Side-chain replacements in a nanobody against an ACT domain-containing protein

The target was an ACT domain-containing protein from Sutterellaceae: MENRVVVAVIGLDQPGVVACVSQVFTKLGCNIQEMTQTALQNQFAGIYIVNKPSELSNEALQDELTKATAAKKQLLTIVARDYEQAKAGQGEETEPFVISVYGEDRNDIVGTFARIFGAQNINIDSLRAFALGGNESMQVFEVSIPVSIDTRSLHKVLLERAKSMQLHLTMQHRAIFEAVHRVAIDQ

The starting nanobody, numbered sequentially like the target, was: QVQLQESGGGLVQPGGSLRLSCAASGFKLILYPMSWVRQAPGEGREWVSTILNPLGETYYADSVKGRFTIARDNVKNTLYLLMDSLKSDDTAVYYCARHPLYGEDRDYWGQGTQVTVSS

In silico complex, binder last:
């Protein structure tokens, strides 16, 4: 019986990282189900969902990956953990929104708005930060808002918080393209 | 005050190219969904392309897909429509539009720029 494992790889973005990691998976009888990777400022981050043989422990997989990458002088940290399935209740219907916060850069923007989303059980599906020139920045939250949430009340809360921080906030439904398209055509 | 001013239209032969511009003032383009919409003589308005705020996802009508490119310059606060492989069917007045954010209730439109594709 195979076990599903999550492997995270973080470190300096160098040629051959994926090849090395993938060769170890093959050697150990593992099969990659899904993977994604990115690089930020020359730092590699990759996540692999892998089926491993049940007799192969997470620690042994992690040790073999660490040994192989170190042998190629790759500066990586590797973590292997059990795959955990989401609990029941994940089926509540949500609507996708984009929430943008911009103004003078501060170190508390992401944390402040993430806390509001977390308190309302709103998942942040993606978060991106941009420098806008000068001391200004923009934080863009792509969120899944449960349909049970009163979005007008949420919008008001977000606007008031942004105002208290001397920031500007915009909010839009992710599917606004269809609505905007129909309005523009029908007018 | 919100203003949109289109330019760059003109007469072009089939297969030619044009770049339309829409200069925006009174707001930052990156914050709003923006579209190009066209109207041929005697026809209703036809949606052409949209760029979404702030990440810049782009969408195109099937009639222009692969030939037109919507783009935005956030420093100049200007929206563009790059039109290649123009056909006579593309002859129209082209408008840029700013669409409302959540909690707003109106579109803003430019005055339009004429594109004429003829041999």
């Amino acid at each position: 019986m195979e076990n599903r494992v999550v492997v995270a790889v973080i470190g300096l973005d160098q040629p051959g990282v994926v090849a090395c990691v993938s060769q170890v998976f093959t050697k150990l009888g593992c099969n990659i189900q899904e993977m994604t990777q990115t690089a930020l400022q020359n730092q590699f981050a990759g996540i692999y969902i892998v089926n491993k043989p049940s007799e192969l422990s997470n620690e042994a997989l992690q040790d073999e990956l660490t040994k192989a990458t170190a042998a190629k002088k790759q500066l990586l940290t590797i973590v292997a953990r059990d795959y955990e399935q989401a609990k029941a209740g994940q089926g509540e219907e949500t609507e996708p929104f984009v929430i943008s916060v911009y103004g003078e850069d501060r170190n508390d923007i992401v944390g402040t708005f993430a806390r509001i989303f977390g308190a309302q059980n709103i998942n942040i599906d993606s978060l991106r930060a941009f420098a806008l020139g000068g001391n200004e920045s923009m934080q863009v939250f792509e969120v899944s808002i449960p349909v049970s949430i009163d979005t007008r009340s949420l919008h008001k809360v977000l606007l008031e918080r942004a105002k208290s921080m001397q920031l500007h906030l915009t909010m839009q439904h992710r599917a606004i393209f269809e609505a905007v398209h129909r309005v523009a055509i029908d007018q | 005050q919100v203003q949109l001013q289109e330019s760059g239209g003109g007469l072009v032969q089939p297969g030619g190219s044009l770049r339309l511009s829409c200069a925006a003032s009174g707001f930052k383009l990156i914050l709003y969904p923006m579209s190009w919409v066209r109207q041929a003589p005697g026809e209703g308005r036809e949606w052409v392309s949209t760029i979404l705020n702030p990440l810049g996802e782009t969408y195109y009508a099937d009639s222009v897909k692969g030939r037109f490119t919507i783009a935005r310059d956030n420093v100049k606060n200007t929206l563009y429509l790059l039109m290649d492989s123009l056909k006579s069917d593309d002859t129209a007045v082209y408008y840029c539009a700013r669409h409302p954010l959540y909690g707003e209730d109106r579109d803003y439109w430019g005055q339009g720029t004429q594109v004429t594709v003829s041999s």

All structures and effects described here were predicted by computation, and none was checked by experiment.

The first design combined Asn53Ile and Glu57Asp in the binder's CDR2 and ranked lower than the starting nanobody, which remained the reference. Asn53 had hydrogen-bonded to target Gln172, and Glu57 had formed a salt bridge with target Arg174. Isoleucine lacks a polar side chain and aspartate has a shorter reach, so either could have been responsible, but the complex could not be modelled reliably.

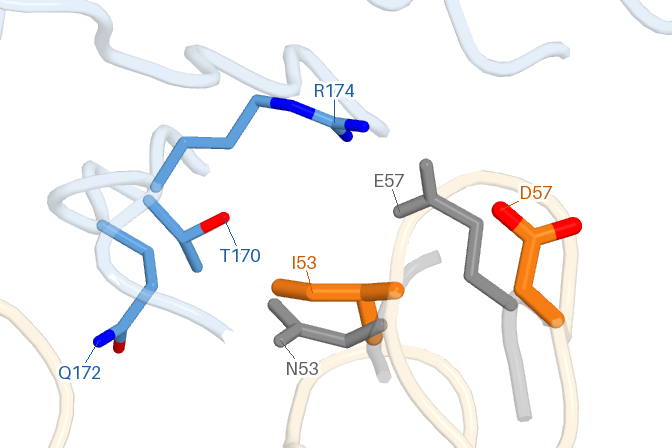
Asn53Ile and Glu57Asp near target Thr170, Gln172 and Arg174, with old side chains gray, new ones orange and target residues blue. Throughout, dashed lines are the polar contacts of just the one model drawn; a bond that most other predictions lack is treated as absent in the text.

Tyr59Leu, also in CDR2, left predicted binding about the same and was not kept. The tyrosine had rested against target Phe177, whereas leucine found no lasting contact, suggesting that this ring contact contributed little.

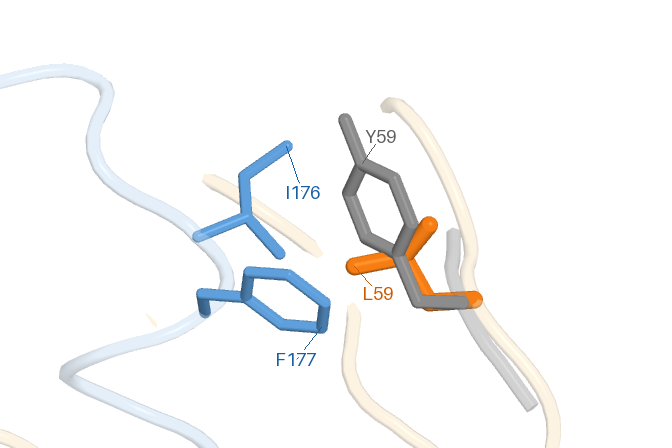
Tyr59Leu beside target Ile176 and Phe177.

The CDR2 replacement Leu52Gln was predicted to strengthen binding, and this design became the reference. Leucine had only grazed target Ile176 and Phe177. Glutamine lay against Phe177 and hydrogen-bonded to target Gln172, so its amide probably supplied a polar partner that leucine could not. Binder Leu31 and Leu101 also gained contacts with target Thr170 and Gln172, respectively, while binder Leu55 lost target Arg128.

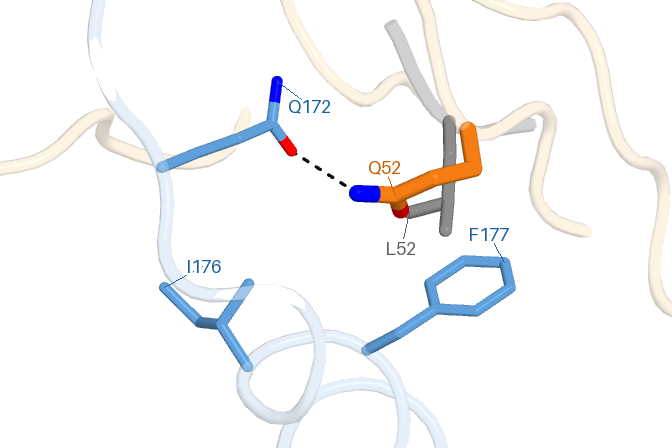
Leu52Gln with target Gln172, Ile176 and Phe177.

Pairing Tyr59His with Tyr102Asn in CDR3 gave a design that ranked far lower. Binder Tyr102 had nestled among target Phe97, Thr151, Arg152, His155 and Met171, hydrogen-bonding to Thr151 and the backbones of Arg152 and Met171. Asparagine was probably too small for that site, although no dependable structure emerged and the histidine's share could not be separated.

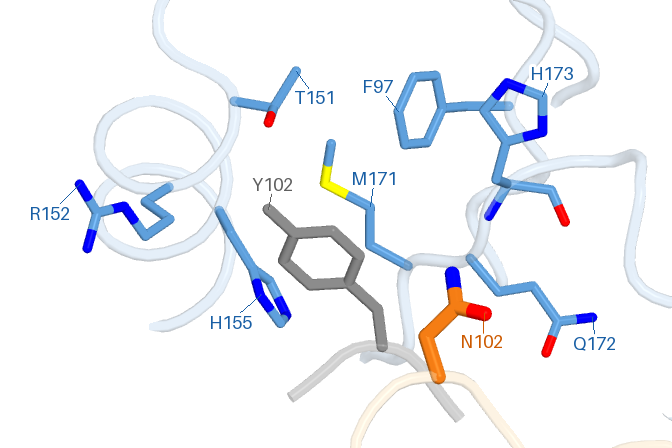
Tyr102Asn among target Phe97, Thr151, Arg152, His155 and Met171.

Thr50Gln in CDR2, together with Tyr102Leu, was predicted to diminish binding greatly. Thr50 had touched target Phe177, where a longer side chain might fit poorly, and leucine lacked the ring and hydroxyl of binder Tyr102. The nanobody's placement was uncertain, and this design alone could not apportion the loss.

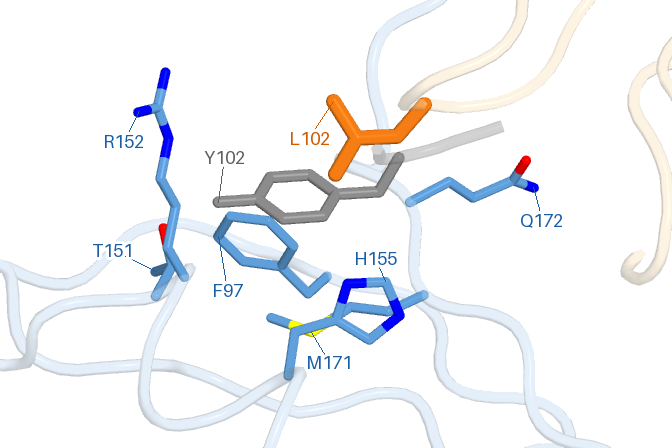
Tyr102Leu among target Phe97, Thr151, Arg152, His155 and Met171.

With Leu55Tyr in CDR2, the ranking hardly moved and the reference stayed. Leucine had contacted target Val140 and Glu142; tyrosine reached across target Arg128, Phe130 and Val140 and hydrogen-bonded to Glu142. The nanobody shifted, gaining a hydrogen bond from its Gln52 to the target Phe177 backbone but losing the Asn53 bond to target Gln172 and the Glu57 salt bridge. These gains and losses may have cancelled.

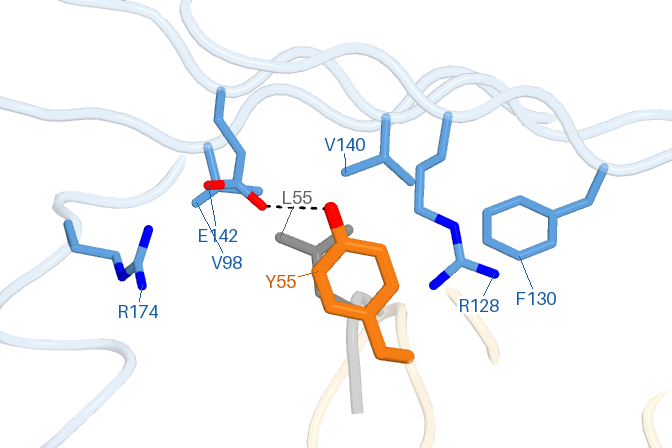
Leu55Tyr near target Arg128, Phe130, Val140 and Glu142.

Tyr59Phe made little difference to predicted binding and was set aside. Without its hydroxyl, the ring only brushed target Phe177, again suggesting that this contact mattered little.

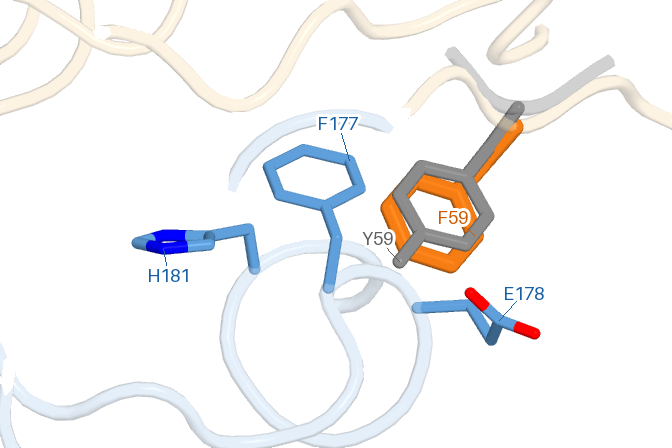
Tyr59Phe beside target Phe177, Glu178 and His181.

On its own, the binder replacement Tyr102Leu was predicted to weaken binding sharply. No reliable arrangement of the complex was found, so this replacement sufficed for a large loss even without Thr50Gln. Hydrophobic character alone apparently could not stand in for tyrosine's broad ring and its hydrogen bonds to target Thr151 and Arg152.

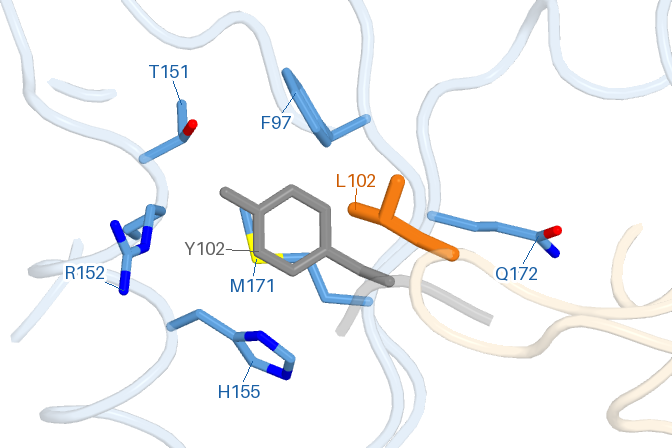
Tyr102Leu with target Phe97, Thr151, Arg152, His155 and Met171.

A design carrying Gln52Ile and, in CDR3, His99Asp ranked lower. Isoleucine still met target Phe177 but could not hydrogen-bond to Gln172, and aspartate scarcely reached target Val180, against which histidine had packed. Either the missing bond or a charge beside a nonpolar residue could have accounted for the decline.

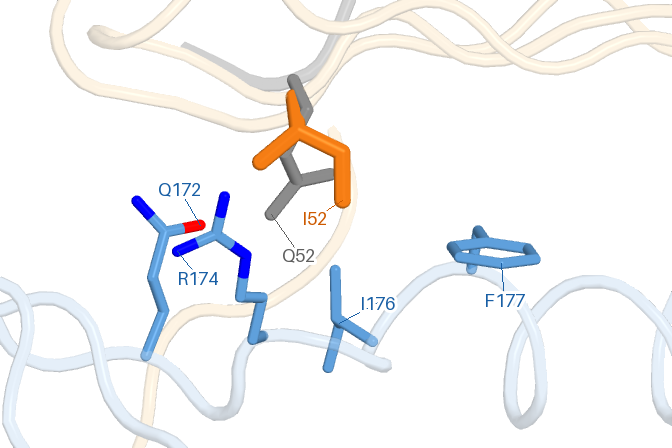
Gln52Ile near target Gln172, Arg174, Ile176 and Phe177.

Asn53Tyr with Leu55Met was predicted to diminish binding. Tyr53 made only glancing contacts in place of the backbone hydrogen bond to target Gln172, while Met55 traded target Val140 and Glu142 for Arg128 and Phe130. Binder Glu57 also lost its salt bridge. The lost polar contacts were a plausible cause, but neither replacement was tested alone.

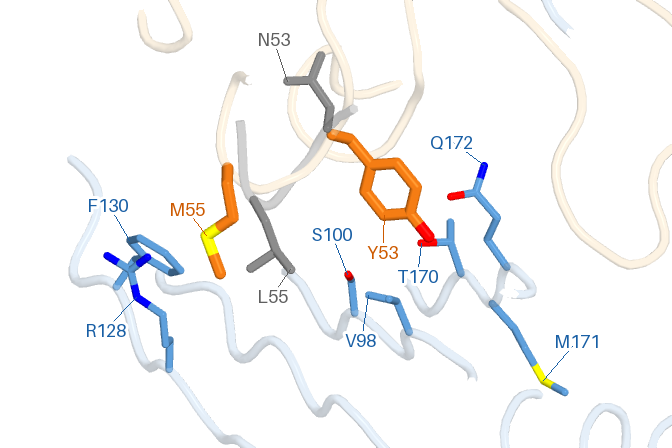
Leu55Met and Asn53Tyr with target Val98, Ser100, Arg128, Phe130, Thr170 and Gln172.

Gln52Val ranked lower than the reference. The short, branched valine merely skimmed target Gln172 and Ile176, giving up glutamine's hydrogen bond and its contact with Phe177, and binder Asn53 lost its bond to Gln172 as well. Like the leucine and isoleucine results, this fitted a preference for a long, polar side chain at position 52.

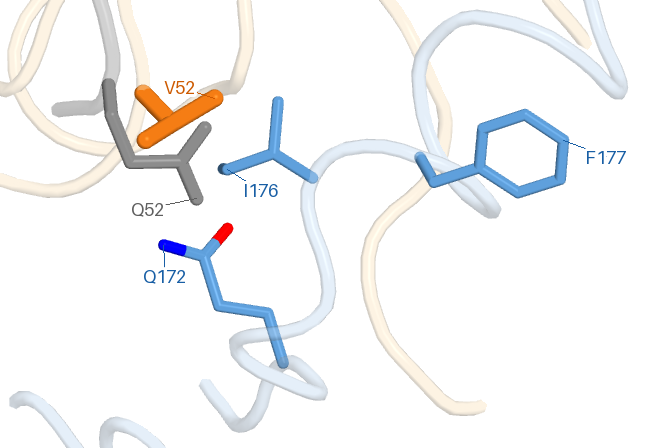
Gln52Val beside target Gln172, Ile176 and Phe177.

Combining Leu55Tyr with Asp107Ile in CDR3 was predicted to boost binding, and both joined Gln52 in the reference. Tyr55 again covered target Arg128, Phe130 and Val140 and hydrogen-bonded to Glu142. The nanobody shifted, bringing its Ile30 against target Tyr102 and Leu132 and its Tyr32 against target Thr170, while giving up the Asn53 hydrogen bond and Glu57 salt bridge. Because Leu55Tyr alone had been neutral, the gain pointed to Asp107Ile, at least alongside Tyr55. Neither residue at position 107 touched the target consistently here, so direct contacts did not explain it.

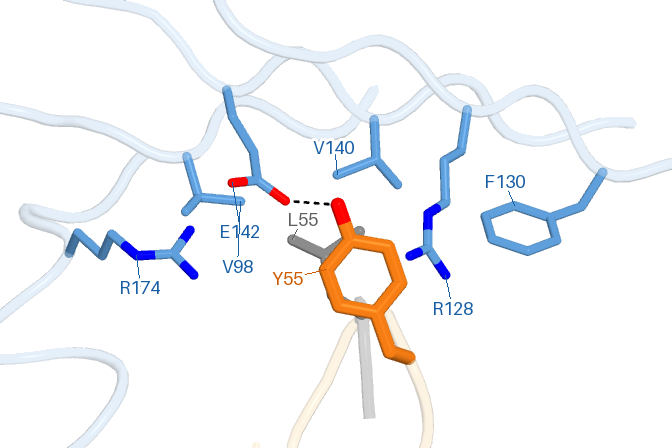
Leu55Tyr with target Arg128, Phe130, Val140 and Glu142.

The CDR2 pair Asn53Gly and Tyr59Trp ranked higher and was carried into the reference. After the earlier shift, Asn53 had only brushed target Phe177, and glycine made no persistent contact. Tyr59 had leaned on target His181, whereas the larger tryptophan spanned both Val180 and His181, although binder Trp47 lost its contact with His181. The broader ring or glycine's backbone freedom may have helped; their effects were not separated.

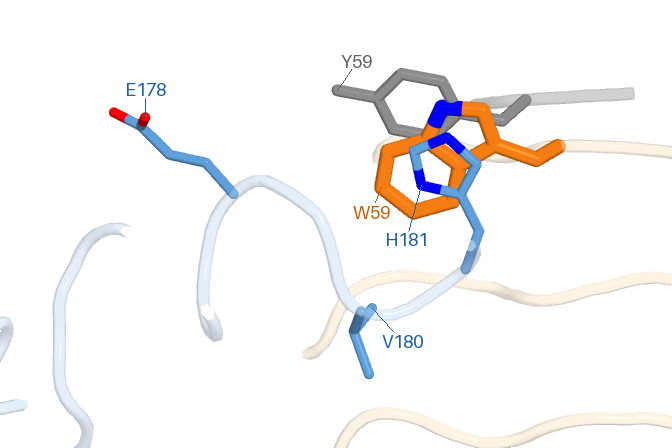
Tyr59Trp beside target Glu178, Val180 and His181.

Lys28Phe in CDR1 left predicted binding essentially unchanged and was not adopted. Both side chains lay against target Tyr102 and His168, suggesting that this contact did not depend on a positive charge.

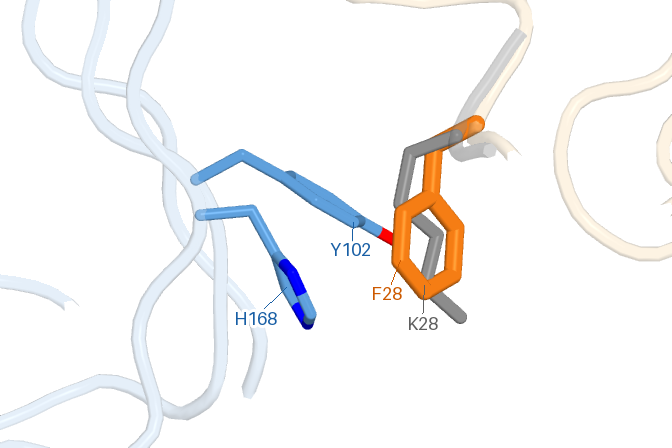
Lys28Phe with target Tyr102 and His168.

Pro33Val, also in CDR1, was predicted to weaken binding substantially. Proline had sat against target Val180, whereas valine only grazed target Gln172 and Ile176. Binder Trp59 lost Val180 too, and binder Ile107 and Trp109 lost the contacts with target Ile185 that they made in the reference. Proline's rigid ring may therefore have held a loop shape that supported packing elsewhere.

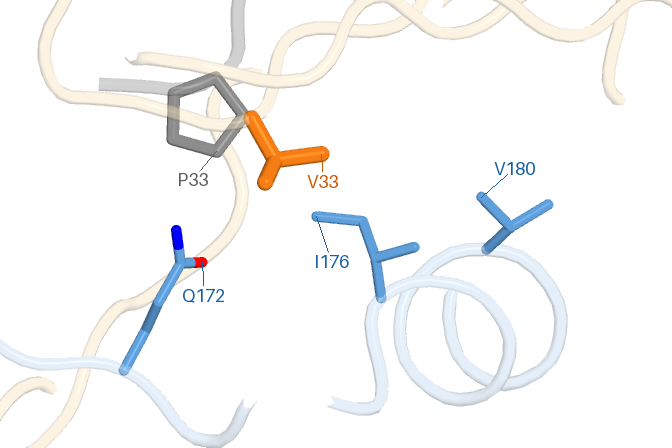
Pro33Val near target Gln172, Ile176 and Val180.

The best design overall carried Leu52Gln, Asn53Gly, Leu55Tyr, Tyr59Trp and Asp107Ile. It ranked far higher than the starting nanobody, and its interface was modelled with confidence.

Its sequence was: QVQLQESGGGLVQPGGSLRLSCAASGFKLILYPMSWVRQAPGEGREWVSTIQGPYGETWYADSVKGRFTIARDNVKNTLYLLMDSLKSDDTAVYYCARHPLYGEDRIYWGQGTQVTVSS

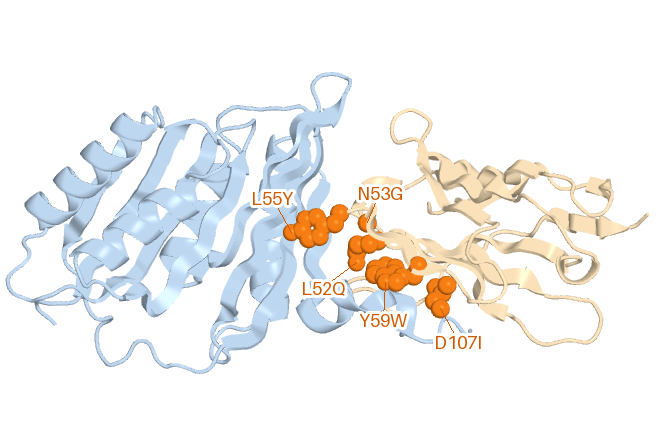
The whole final complex, with the target pale blue, the binder pale orange and side chains that differ from the start as orange spheres.

Against this target, the predictions most clearly favored keeping binder Tyr102, for its ring and hydrogen bonds around target Thr151, Arg152 and Met171, and binder Pro33 against target Val180. In CDR2 they favored a long, polar glutamine at 52, whose final hydrogen-bond partner was the target Phe177 backbone. In combination, they also favored tyrosine at 55 reaching target Glu142, nonpolar isoleucine at 107 beside target Ile185, and glycine at 53 with tryptophan at 59 over target Val180 and His181. Binder Ile30, Leu31, Pro54 and Leu101 provided nonpolar packing on the target's strands but were never varied.

Position 28 tolerated phenylalanine, and position 59 tolerated leucine or phenylalanine in place of tyrosine. The predictions argued against smaller, nonaromatic residues at binder position 102, valine at 33 and aliphatic residues at 52. Less certainly, because they appeared only in pairs, they also disfavored bulky residues at 53 and aspartate at 57 or 99.